Mutations in a nanobody against a Microbulbifer transposase C homeodomain protein

The target was the Transposase C of IS166 homeodomain protein from Microbulbifer.

Target sequence: MPLQVSSKALDPSEIRCLRRELEQEIAWLQRQQEALADSESENQQSLRRTLDGMIFSRRALLGRMPR

Starting nanobody, numbered sequentially along the chain: EVQLQASGGGLVQAGGSLRLSCAASGSDFIVHSMAWYRQSPGKERELVAKSKLRSTEIADSVKGRFTISNDAAKNTVDLQMNSLKPEDTAVYYCNALVILVVDGRVWLLDVWGQGTQVTVSS

The predicted pose of the binder on its target:
């Protein structure tokens, strides 16, 4: 069966809510990174890089969003 | 664009286990949520489990037997189904709600996989 997709363009009020949510997610991700700051294990270094990528992608999306 | 790739269904005896996996792929998007739904003949599609970055939700009918887990870096969600019962027989659908910017506008896309049959024999 084919994939099904539907879409909705967000209005300015919805965009403001989404920005706030993404900023909260970035803050939460940064706190996870701080919890790893004193460890140098290979698993924690890999997790740190993963968290960096998740923060970067959210910041990149925020930067492309219209006012 | 955004595509969902799912795997894992099949036939299993009651009391058995299956693991479903789903990955969202594409570029320049953020996954808002990923979920598993199911639909058996003659019934409405129902939510089984949903995962967001900071929270999860699981349907009461499968609580204690099914577990949802995610790898947000890879945009994947897995559904571990244990202690399967004949009433769990259904087509299982992966769903993702994704955010992207196209043509200067912000879009929320509701994306569905093709579904996979899970059959639990008595």

All structures, and all verdicts on whether binding rose, fell or held, came from computation rather than measurement.

The first design, D28L+V106S+V111I, scored below the starting nanobody. In CDR3, V106 had nestled against the target's L10, I15, M65 and P66. Serine kept the backbone hydrogen bond to L10 but let go of M65 and P66. L28 in CDR1 found no lasting partner, while I111 in CDR3 gained contact with target V5. A small polar residue in a greasy site was the likeliest problem, though it was not tested alone.

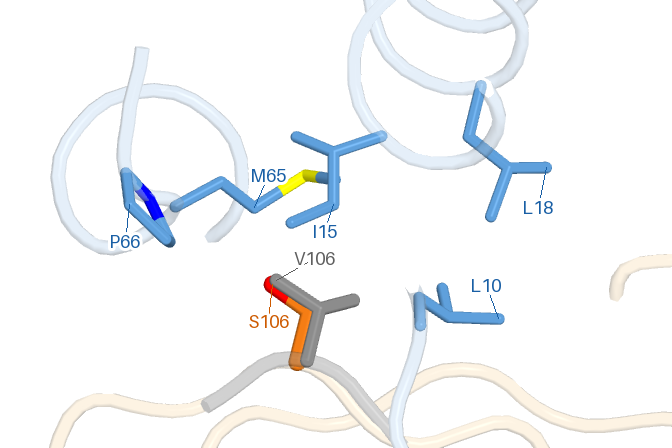
V106S beside target L10, I15, L18, M65 and P66, with the old side chain gray, the new one orange and the target's residues blue. These views use one predicted model apiece and draw its polar contacts as dashes; the text follows the consensus of the predictions, so the two can differ.

V106L, also made on the starting nanobody, was predicted to bind far more weakly. Leucine preserved the backbone bond to target L10 and reached L61, but lost I15 and P66, and the binder's V101 came away from target M65. Since leucine is hydrophobic too, the site appeared to care about size and shape.

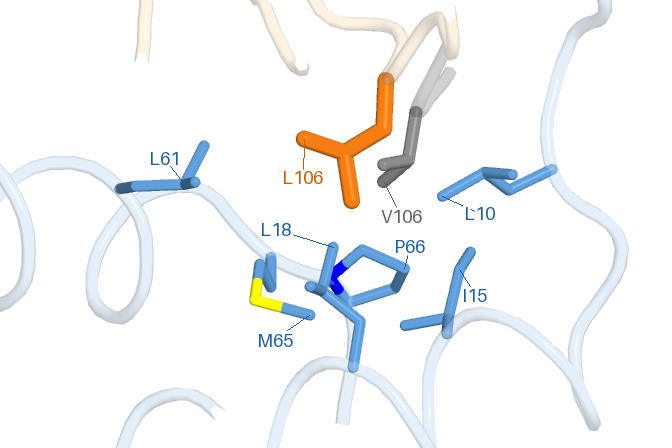
V106L among target L10, I15, L18, L61, M65 and P66.

I99V scored about level with the start and was not kept. Either residue at this CDR3 position lay against the target's L18 and L61, so the extra carbon of isoleucine seemed dispensable.

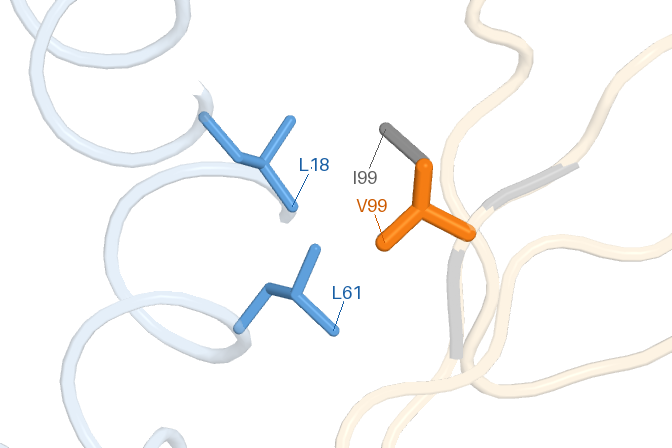
I99V with target L18 and L61.

L53K+W107V+L108Q underperformed the start in silico. L53 in CDR2 had covered E25, W28 and L29 on a target helix. Lysine left that patch for target E21, which lost its salt bridge to the binder's K52. In CDR3, valine only skimmed the target's S7 to A9, where tryptophan had rested, while Q108 kept the backbone bond to K8. Binder I99 also lost target L18. A new salt bridge from binder D28 to target R64 evidently did not make up for all this.

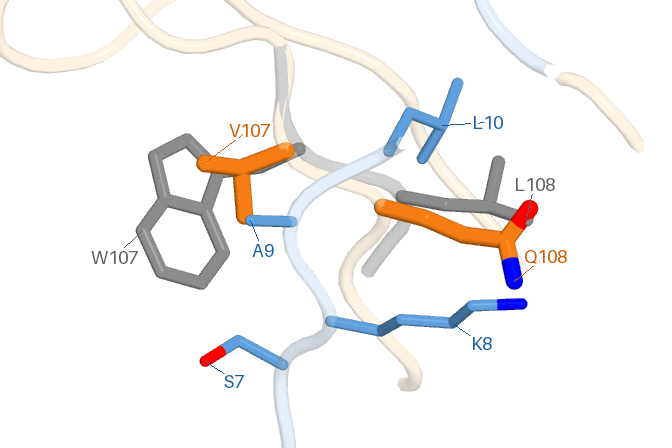
L108Q and W107V along target S7, K8, A9 and L10.

V31I+L53F+I99D scored far below the start. The complex could not be placed reliably, leaving no new contacts to read. I99D was a natural suspect, because it would put a charge against the target's L18 and L61, but the larger residues at 31 in CDR1 and 53 in CDR2 may have contributed.

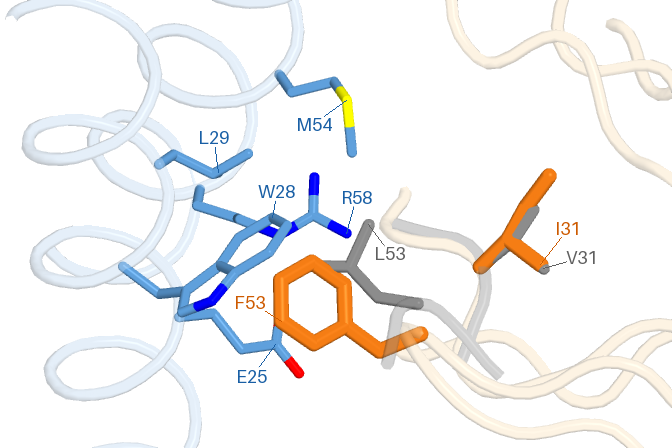
L53F and V31I with target E25, W28, L29, M54 and R58.

L53P was less likely to bind than the start, by the model. Proline merely brushed the target's E25, W28 and R58 and did not reach L29. This single mutation suggested that leucine's coverage of the helix mattered, although proline may also have constrained the CDR2 backbone.

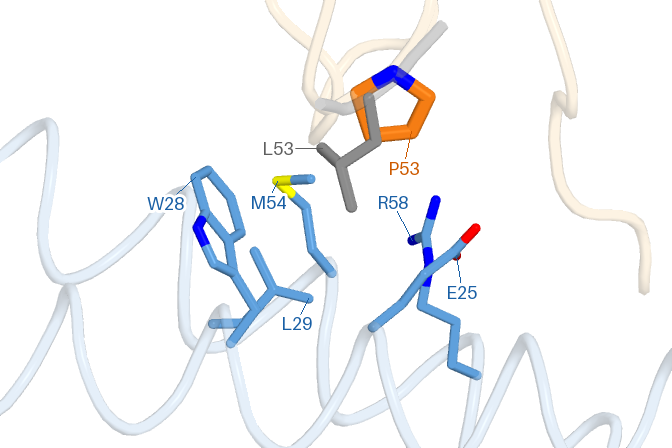
L53P facing target E25, W28, L29, M54 and R58.

I30L was predicted to bind more tightly and became the best design so far. This CDR1 residue stayed against the target's R58 and L61 while giving up S57. The binder's V101 lost target M65 but gained a hydrogen bond to R64 involving the backbone. Moving the side chain's branch point may have let CDR1 and CDR3 settle better on the helix.

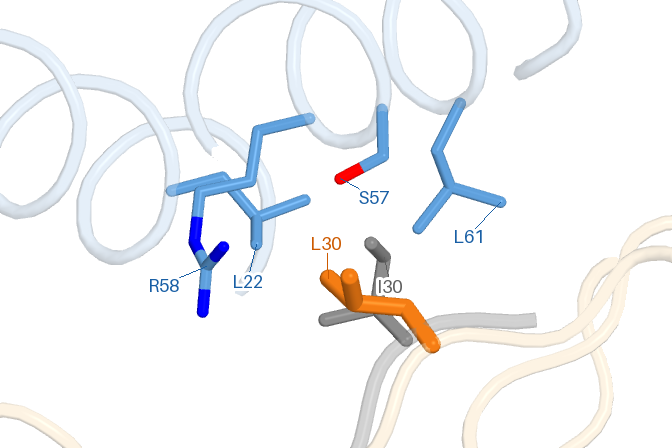
I30L near target L22, S57, R58 and L61.

Adding G104T to the I30L design left predicted binding about the same, and glycine stayed. Both residues only grazed target P66 from this point in CDR3, so there was apparently little to gain or lose.

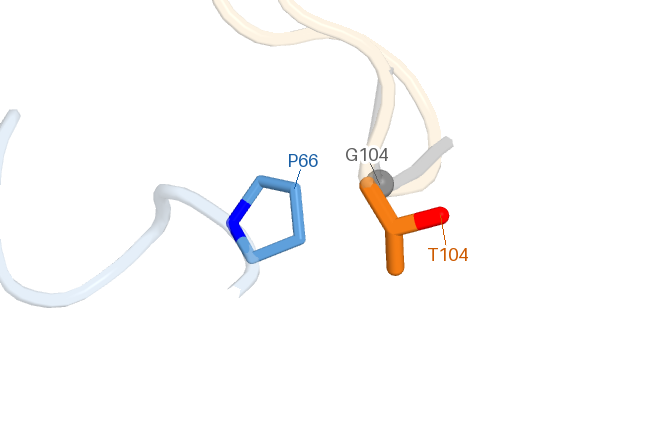
G104T next to target P66.

L30G+R54D+V106I was far less likely to bind than the best design so far, by the model, and gave no trustworthy arrangement of the complex. Glycine removed the side chain that had met target R58 and L61. Aspartate reversed the charge of R54 in CDR2, which had hydrogen-bonded to target Q24 and leaned on W28, near the acidic E25. Isoleucine enlarged position 106, where leucine had already fared poorly. Any of these could have been responsible.

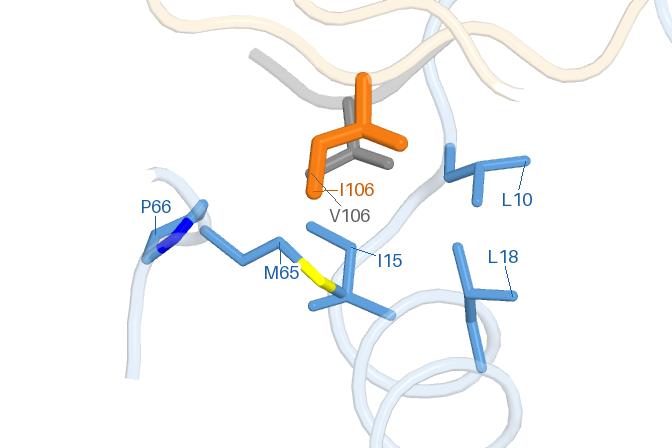
V106I amid target L10, I15, L18, M65 and P66.

L53D+V101A scored below the best design so far. Aspartate formed a salt bridge with target R58, but abandoned W28 and L29 and sat close to the negative E21 and E25. The binder's R54 traded target Q24 for a salt bridge to E25, and alanine at 101 no longer reached target L61. The new ion pairs seemed a poor exchange for lost hydrophobic contact and added repulsion.

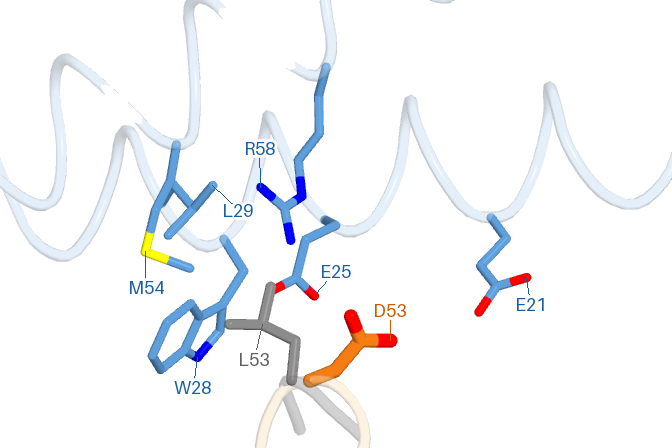
L53D with target E21, E25, W28, L29, M54 and R58.

W107F+D110N outperformed the best design so far in silico, and both CDR3 mutations were carried forward with I30L. Phenylalanine still lay over target K8 and A9, though not S7. Asparagine lost the backbone bond to target S6 and made only glancing contact with Q4. These thinner contacts did not explain the gain, and neither mutation could be credited alone.

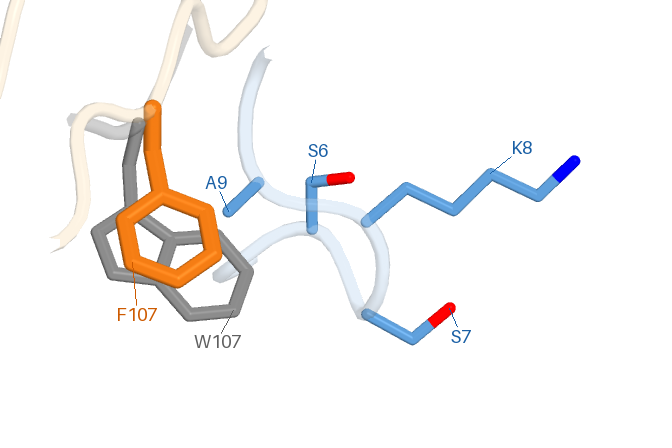
W107F alongside target S6, S7, K8 and A9.

With H32R, the nanobody scored on a par with the best design so far, so histidine was retained. H32 in CDR1 had hydrogen-bonded to target E21. Arginine made salt bridges to E21 and E25, but came near the positive target R58, and the binder's K52 lost its own bridge to E21. The gains and losses plausibly cancelled.

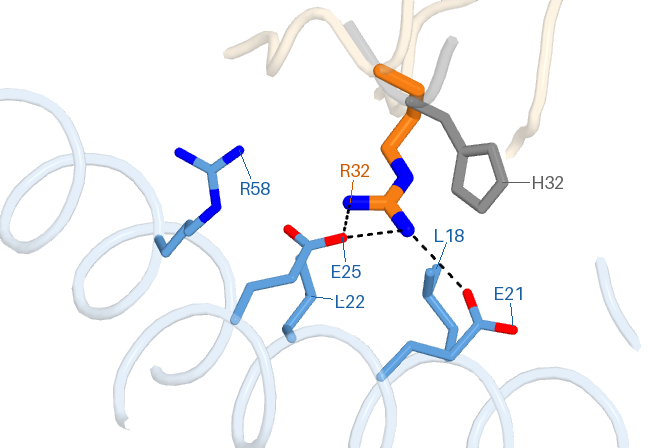
H32R among target L18, E21, L22, E25 and R58.

V98A+L100R+V102E was predicted to bind more tightly and took over as the best design so far. None of these CDR3 positions held a steady target contact before or after. Further along the loop, L108 and N110 regained backbone bonds to target K8 and S6, and L109 returned to S7. Meanwhile binder H32 lost its hydrogen bond to E21, and R105 and F107 lost contact with target A9 and K8, respectively. The effect was presumably indirect, perhaps through a loop shape that paired better with the target's strand.

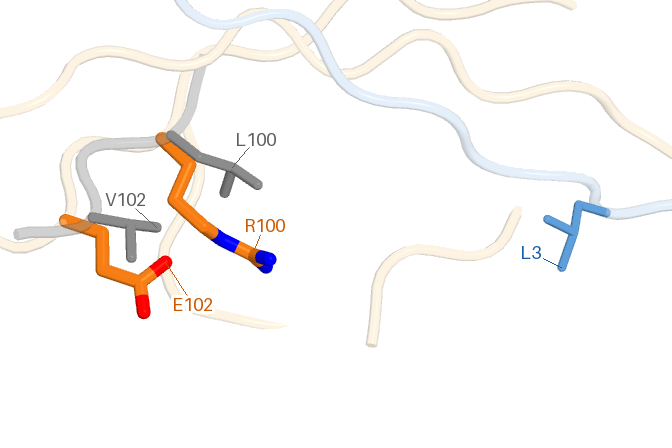
L100R and V102E with target L3.

On that background, N110S made no real difference to predicted binding and was not adopted. Serine formed the same bond to target S6 as asparagine. That bond joins the two backbones, which probably explained why either side chain served.

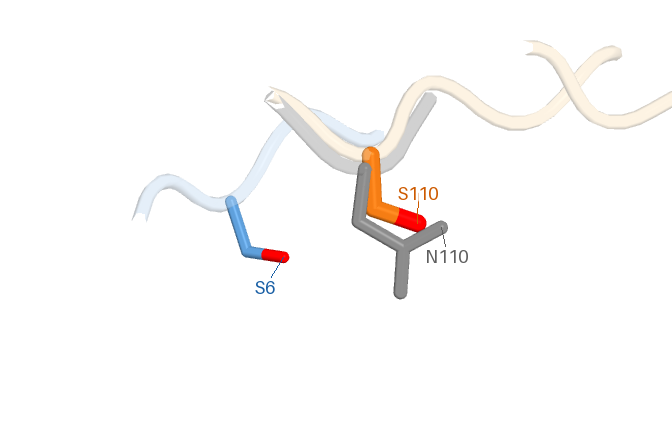
N110S opposite target S6.

V31T+G104W was about as likely to bind as the best design so far, by the model, and was set aside. Position 31 had no persistent contact either way. Tryptophan settled against target R64 and M65, and binder D28 and A72 picked up target R64 and M54, respectively, but V106 lost target P66. The added contacts brought no evident net benefit.

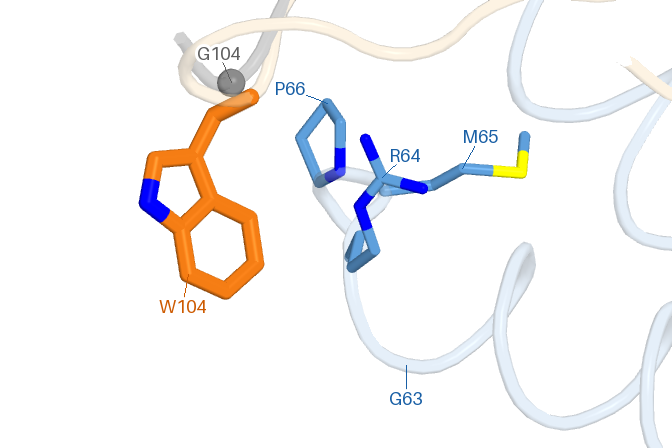
G104W beside target G63, R64, M65 and P66.

L30R+H32D+L53S was predicted to bind far more weakly than the best design so far. Arginine kept target L61 and bridged to E25, but put its positive charge near R58, while aspartate put a negative charge near target E21. Serine made none of leucine's contacts with the helix, and binder R54 lost target Q24. Repulsion in CDR1 probably compounded the loss of packing in CDR2.

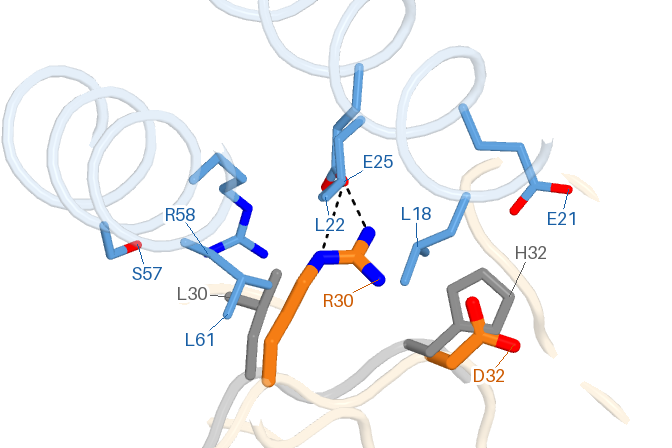
L30R and H32D with target L18, E21, L22, E25, S57, R58 and L61.

L53M+L108Q+L109E underperformed the best design so far in silico. Methionine covered the same target residues as leucine, though the neighbouring R54 no longer lay against target Q24. Glutamine kept the backbone bond to target K8 and added contact with L10. Glutamate hardly met target S7, where L109 had rested. That loss may have mattered, but the three mutations were not separated.

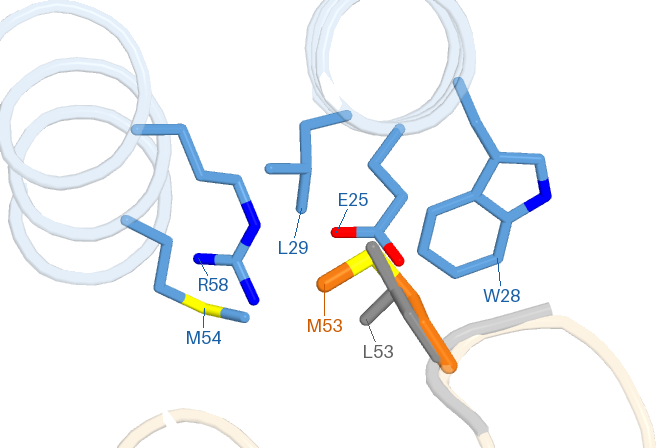
L53M against target E25, W28, L29, M54 and R58.

K52H+L109F scored below the best design so far. Histidine reduced the CDR2 salt bridge with target E21 to a hydrogen bond, while phenylalanine lay on target S7 as leucine had. Binder H32 gained a hydrogen bond to E21, and framework A72 met target M54. Losing the charge pair was the simplest explanation, although a cost from the bulkier ring at 109 could not be excluded.

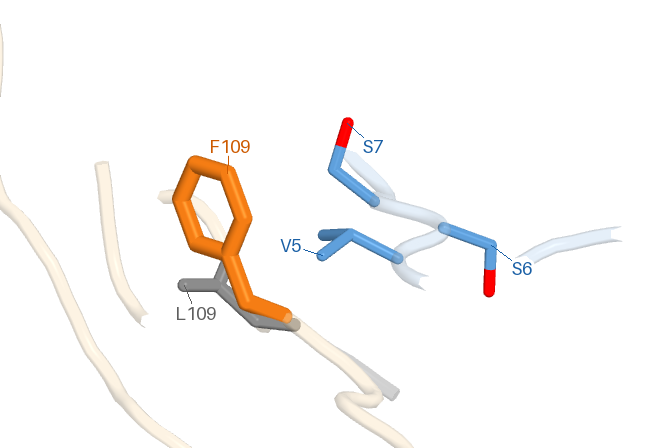
L109F near target V5, S6 and S7.

The best design overall was I30L+V98A+L100R+V102E+W107F+D110N. It was predicted to bind far more tightly than the starting nanobody, and its interface was modelled with confidence.

Its sequence: EVQLQASGGGLVQAGGSLRLSCAASGSDFLVHSMAWYRQSPGKERELVAKSKLRSTEIADSVKGRFTISNDAAKNTVDLQMNSLKPEDTAVYYCNALAIRVEDGRVFLLNVWGQGTQVTVSS

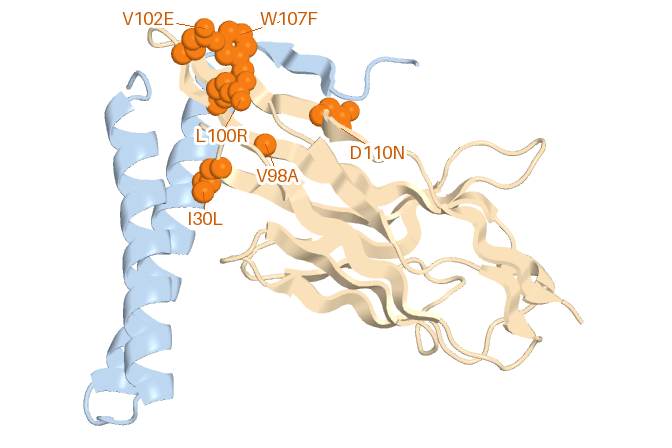
The whole final complex, with the target pale blue, the binder pale orange and the side chains that differ from the start as orange spheres.

Taken together, the predictions favored a binder whose CDR3 ran along the target's N-terminal strand, with backbone hydrogen bonds from binder 106, 108, 110 and 112 to target L10, K8, S6 and Q4. Valine suited position 106 best, fitting among target L10, I15, M65 and P66. Phenylalanine at 107 and leucine at 109 accompanied the best result, and 110 accepted asparagine or serine. A98, R100 and E102 helped as a group without steady target contacts of their own.

On the target's helices, the predictions favored medium-sized aliphatic side chains: leucine at 30 against R58 and L61, leucine at 53 across E25, W28 and L29, isoleucine or valine at 99 against L18 and L61, and valine at 101 beside L61, R64 and M65. Polar support came from binder K52 paired with target E21, and binder R54 on target Q24 and W28. The model disfavored leucine at 106 and proline at 53, each tested alone. Less directly, the combined mutations argued against charged or very small residues at the hydrophobic positions, acids near target E21 and E25, and giving up the K52 salt bridge without a replacement.